Designing a minibinder against a copper homeostasis protein

The target is a copper homeostasis protein from Cardiobacteriales, possibly a single domain of it, and the binder is a 75-residue miniprotein.

Target sequence: MKRLHLTTLSLALALAACSSTTTKPDNDIQEIYVQNPKNTISWTGTYQGITPCANCDGIATMIILKPNLEYQMRTRMLGIEEVDQKSEGTFAWQTNNTHIEILPEDGIPKIYRVNNDFIELTLPNGEQIPTNDPEQYRLYKTD

Starting binder sequence: MDKVIEKLDSYRVILEGREAILFSVPWDDDDEVIYYFQLKELPGSKSKIKILKGVKKEDLKDPKGVLEVVRKALQ

The site lies largely across the target's strands, where nonpolar I50, A60, M62 and L78 accompany polar Q48 and charged D57, R74, R76 and K86. It extends to a loop bearing E82 and D84, and to a stretch from D133 to T142. Every structure here, and every gain, loss or tie, is a computational estimate rather than a measurement. Each variant is made from, and compared with, the best design so far, called the reference.

Variant 1. D30K reverses the charge of a binder loop residue that forms a salt bridge with target R74. The modelled interface deteriorates sharply, and the binder cannot be placed with confidence. A lysine facing an arginine would plausibly turn attraction into repulsion.

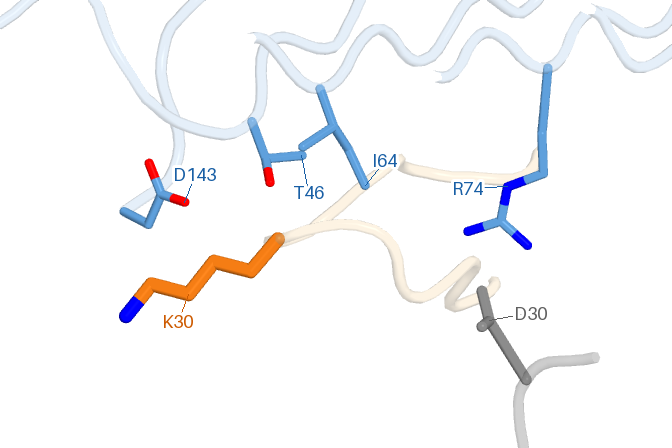
D30K overlaid on the reference pose near target R74, with the old side chain gray, the new one orange and target residues blue. Only one of the repeated predictions is pictured each time, with dashes for its possible hydrogen bonds; the discussion ignores those that don't recur across predictions.

Variant 2. Y36K replaces a tyrosine in the binder's fourth strand that hydrogen bonds to target Q48 and packs against Q48 and I50. The result is a large deterioration, again without a reliable pose. A flexible, charged chain is probably a poor substitute for a broad ring on this uncharged surface.

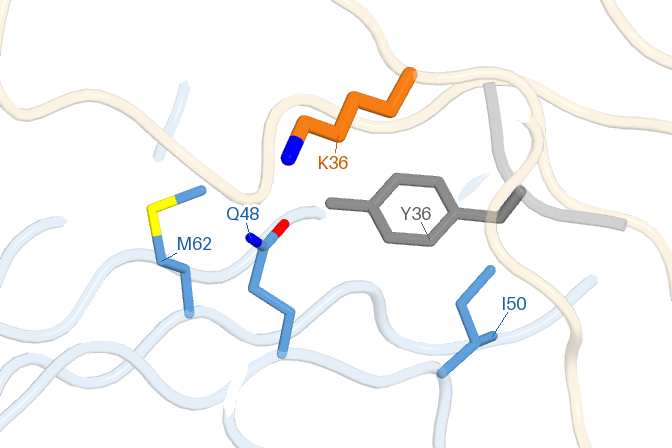
Y36K overlaid on the reference pose, with target Q48, I50 and M62.

Variant 3. D29A removes a carboxylate in the binder's third strand that pairs with target K86. Here too the modelled interface deteriorates greatly, and no dependable pose emerges. Since alanine adds neither bulk nor charge, the likely cause is the missing acid beside a basic patch.

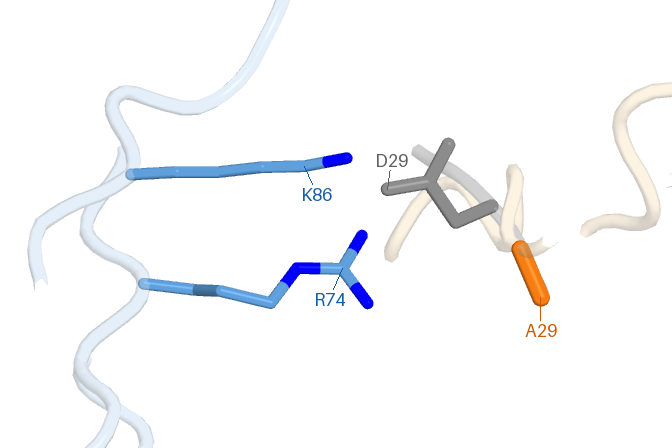
D29A with target R74 and K86.

Variant 4. L8K, I34Q and I51V are made together. Binder L8, in a loop, rests on target G79; I34, in the fourth strand, grazes target Q48 and M62; and I51, in the fifth, packs against target Q48 and T142. The modelled interface improves, and this variant becomes the reference. K8 keeps the G79 contact and adds a salt bridge to target E82, while Q34 only brushes Q48 and V51 retains T142. The new charge pair is an attractive explanation, but no change is tested alone.

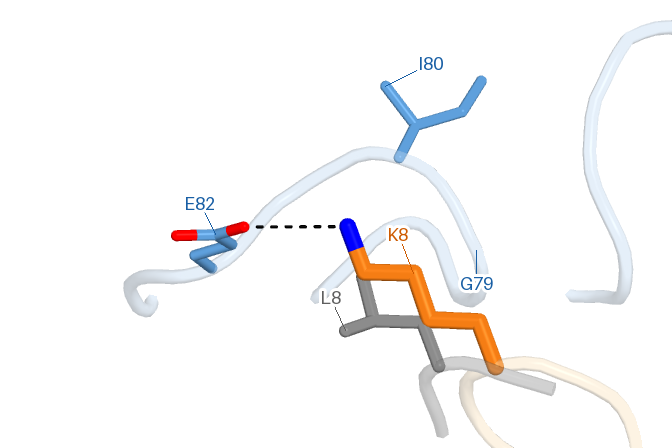
L8K with target G79, I80 and E82.

Variant 5. S47Y enlarges a binder loop serine whose backbone and side chain hydrogen bond to target D133. The modelled interface holds level, so the reference stands. The tyrosine gives up those bonds and only skims target E135, on which binder K46 no longer packs. These peripheral contacts appear dispensable.

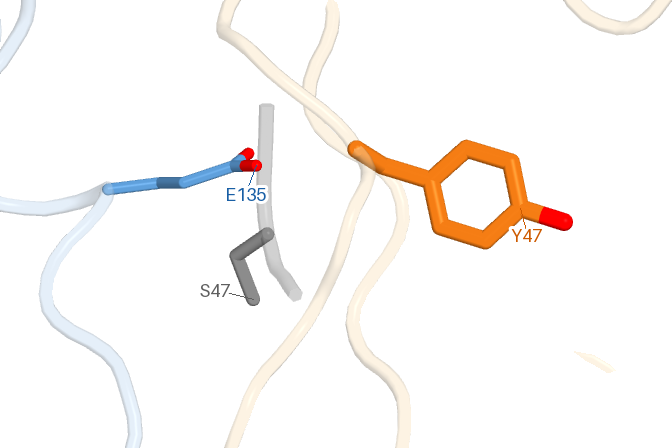
S47Y near target E135, with the old binder overlaid on the new pose.

Variant 6. F23Y adds a hydroxyl to a ring in the binder's third strand that lies against target I50 and L78. An improvement follows, and Y23 enters the reference. The tyrosine preserves the nonpolar packing on the same residues and gains no evident partner, so the contacts leave the benefit unexplained.

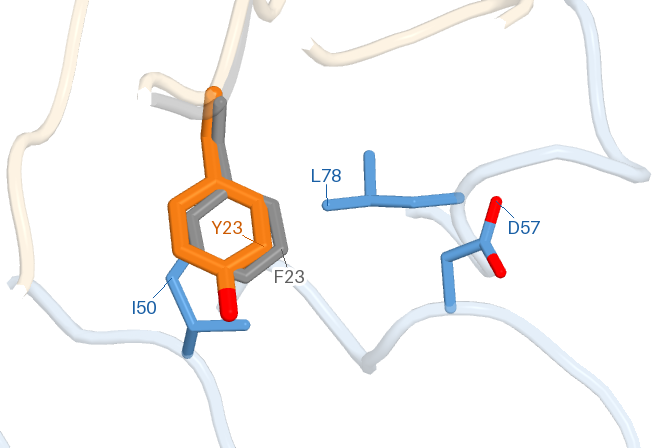
F23Y with target I50, D57 and L78.

Variant 7. L15Y, D28Y and Y36F are combined. Binder L15, in the second strand, has no persistent target contact. D28, in the third, forms a salt bridge with target R76, packs on target V83 and D84, and hydrogen bonds with D84 despite their like charges. Y36 still bonds to target Q48 and packs on Q48 and I50. The modelled interface deteriorates markedly, and the set is discarded. Y15 stays out of contact, Y28 keeps V83 and a backbone bond to D84 but loses the bridge, and F36 packs without its hydrogen bond. Binder K8 also comes close to the like-charged target R76. The loss cannot be assigned to any single change.

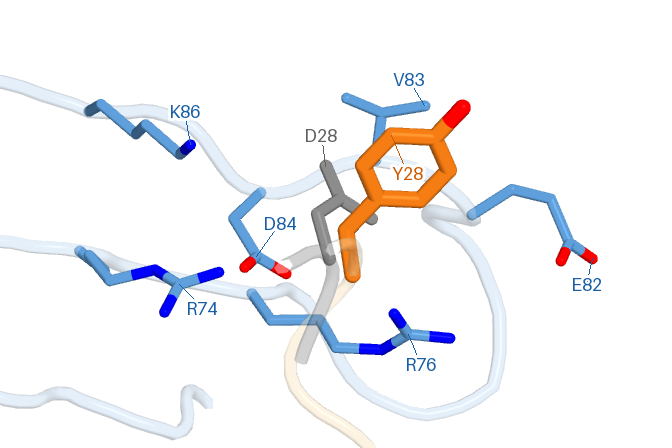
D28Y within the combined variant, with target R76, V83 and D84.

Variant 8. D28Y is now made alone, replacing the aspartate that sits between target R76 and D84. The modelled interface improves, giving a new reference. The pose shifts: Y28 makes a backbone hydrogen bond to target R74, binder D9 pairs with R76, and binder W27 packs on R76 and bonds to target Q48. Among the contacts lost is the bridge from binder D30 to R74, so that pair is not indispensable. Relief of repulsion from D84 and the new seating may both contribute, although this change did not secure a gain in variant 7.

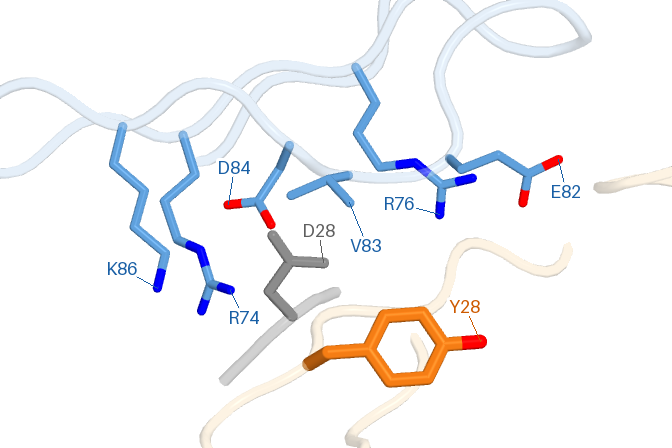
D28Y alone, with target R74, R76 and D84.

Variant 9. I49T puts a smaller, polar residue in the binder's fifth strand, where isoleucine now packs on target E135 and Y140. The modelled interface is essentially unchanged, and I49 stays. Threonine keeps both contacts and adds hydrogen bonds to E135, while binder S47 loses its backbone bond to target D133. Bonds at this edge may gain little over those made with water.

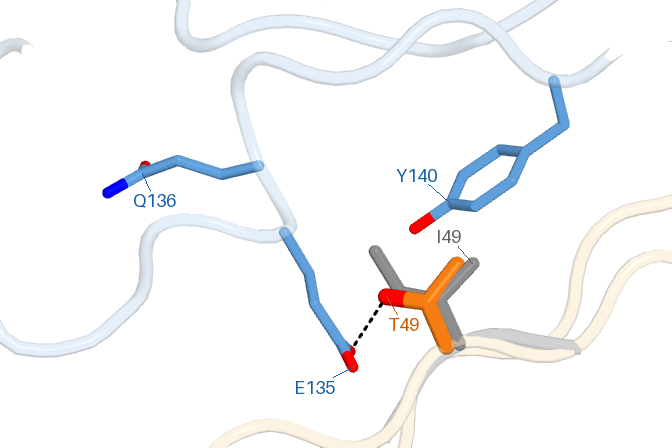
I49T with target E135, Q136 and Y140.

Variant 10. K53A shortens a binder loop lysine that only grazes target K141. The change makes no appreciable difference and is not kept. Alanine has no lasting contact, and the nearness of the two positive charges apparently cost little.

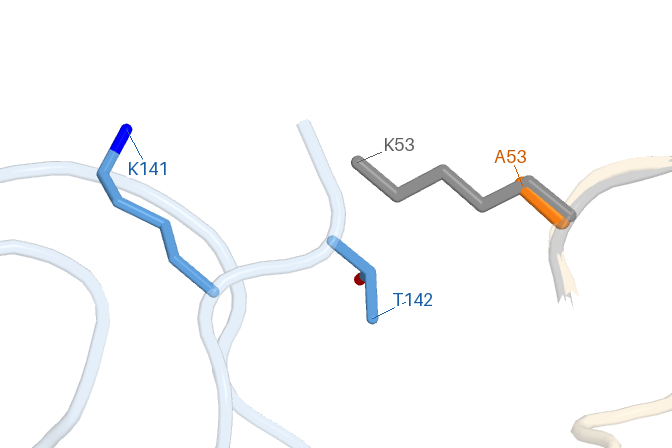
K53A with target K141 and T142.

Variant 11. I49R exchanges the isoleucine on target E135 and Y140 for a long, basic side chain. The modelled interface neither improves nor deteriorates, leaving the reference in place. Arginine forms a salt bridge with target D133, makes a backbone bond to E135 and packs on E135 and Q136. It leaves Y140, however, and binder S47 loses its bonds to D133, so gains and losses may cancel.

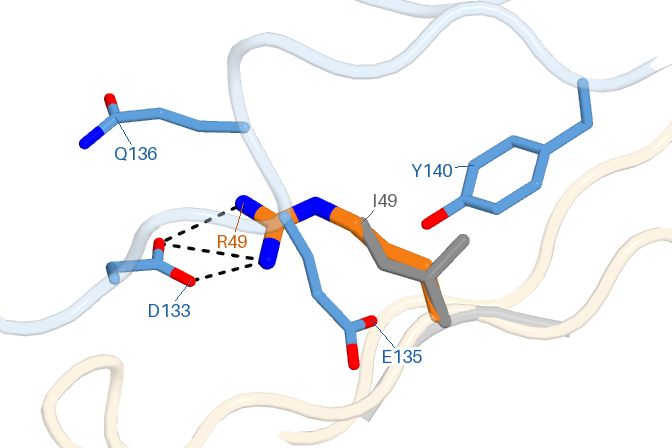
I49R with target D133, E135, Q136 and Y140.

Variant 12. K7R, Y23A and Y36M are introduced together. Binder K7, in the first strand, pairs with target D57, and Y23 packs on target I50 and L78. Y36 now covers target Q48, G49, I50 and T142 and bonds to the Q48 backbone. The modelled interface deteriorates severely. R7 preserves the salt bridge, but A23 scarcely reaches I50, and M36 loses T142 and the hydrogen bond. Removing both rings around I50 is the likely cause, though the changes are not separated.

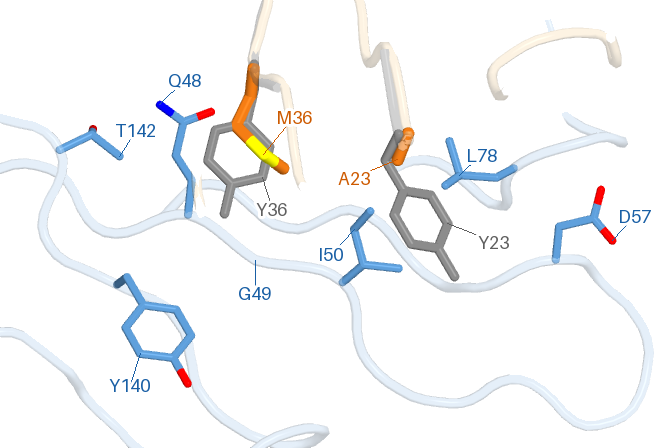
Y36M and Y23A with target Q48, I50, L78 and T142.

Variant 13. Y36A cuts the tyrosine over target Q48, G49, I50 and T142 back to a methyl group. The deterioration is large. Alanine makes no sustained contact, and binder P26 loses its backbone bond to target R76, suggesting that residue 36 helps seat the rest of the binder.

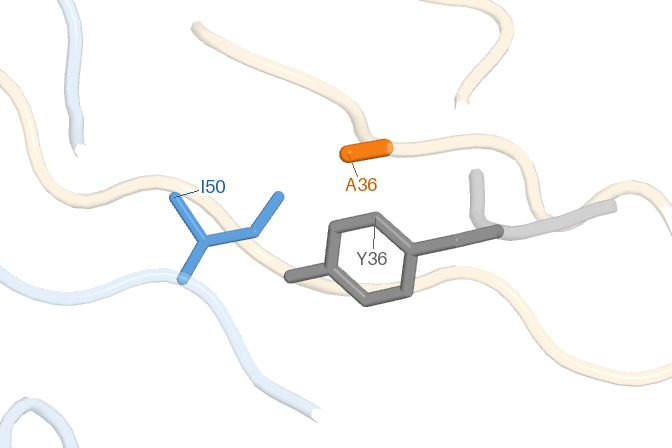
Y36A near target I50, with the old binder overlaid on the new pose.

Variant 14. Y36F removes only the hydroxyl from the same tyrosine, which bonds to the target's Q48 backbone. The modelled interface remains comparable, and the reference retains Y36. Phenylalanine loses the bond but keeps all the packing, so the ring seems to be what matters. The loss in variant 7 may therefore stem from L15Y or from the combination, though the reference then was different.

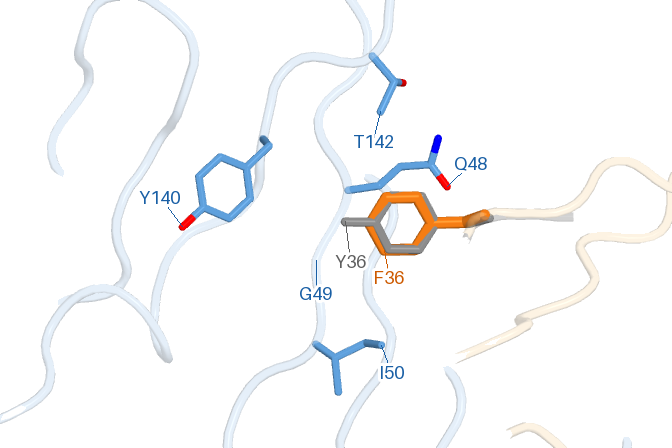
Y36F with target Q48, G49, I50 and T142.

Variant 15. P26D replaces a proline in the binder's third strand that packs on target R76 and makes a backbone hydrogen bond to it. The modelled interface deteriorates steeply. Despite its complementary charge, the aspartate only brushes R76 and target D84. Binder W27 loses R76 and its bond to target Q48, while Y28 and D30 return to contacts seen before the pose shifted. Proline's rigidity probably holds this segment in position.

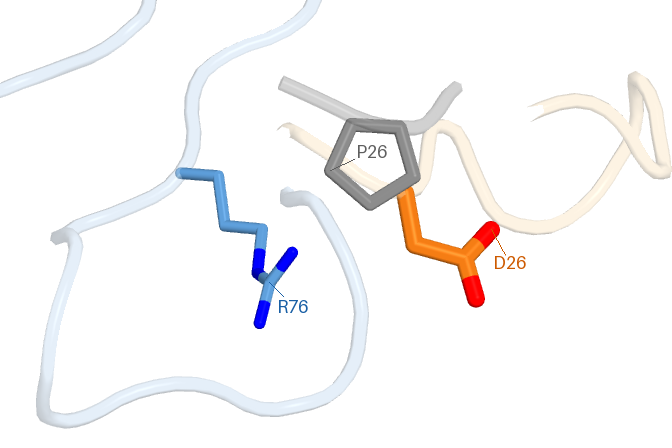
P26D with target R76.

Variant 16. I49K places lysine where isoleucine packs on target E135 and Y140. The modelled interface deteriorates, and I49 is retained. Lysine bonds to the backbone of target I50, E135 and Q136 but leaves Y140, and binder S47 loses its backbone bond to target D133. Arginine was tolerated here, so positive charge alone is no explanation; lysine may fare worse because it forms no compensating salt bridge.

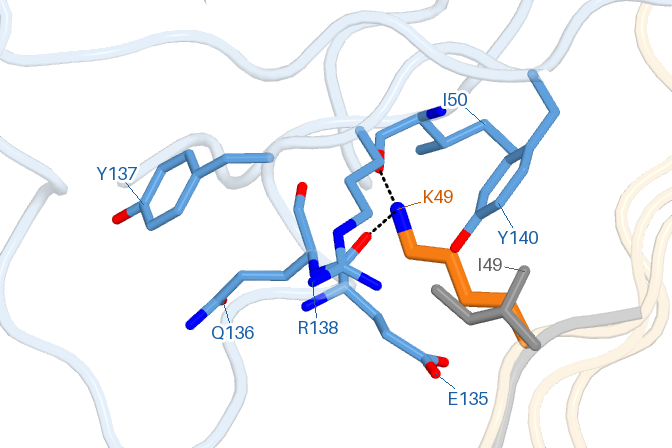
I49K with target I50, E135, Q136 and Y140.

The best design is variant 8, which carries L8K, F23Y, D28Y, I34Q and I51V. Its modelled interface is confidently placed and greatly improved over the start.

Final binder sequence: MDKVIEKKDSYRVILEGREAILYSVPWYDDDEVQYYFQLKELPGSKSKIKVLKGVKKEDLKDPKGVLEVVRKALQ

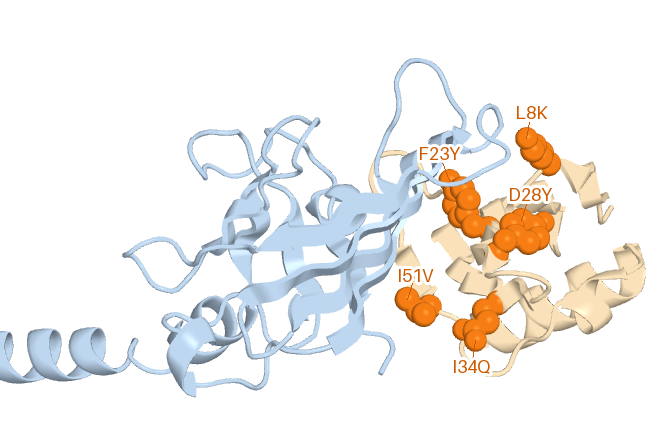
The final complex, with the target pale blue, the binder pale orange and the side chains that differ from the start as orange spheres.

The predictions favor a binder that surrounds target I50 with aromatic rings: tyrosine or phenylalanine at 36, and preferably tyrosine at 23. Its third strand carries much of the remaining interface, with proline at 26 against target R76 and tyrosine favored over aspartate at 28. Binder V25 and W27 cover the surface around target A60, though neither was varied. Charges complement the target locally, with binder D9 and D29 meeting target R76 and R74 in the final pose, and binder K7 and K8 meeting target D57 and E82.

The changes the predictions disfavor are lysine or alanine at binder position 36, aspartate at 26, alanine at 29, and lysine at 30 or 49. Positions 47, 49 and 53 otherwise tolerate the substitutions tried, but added polar contacts around target D133 and E135 bring no predicted gain.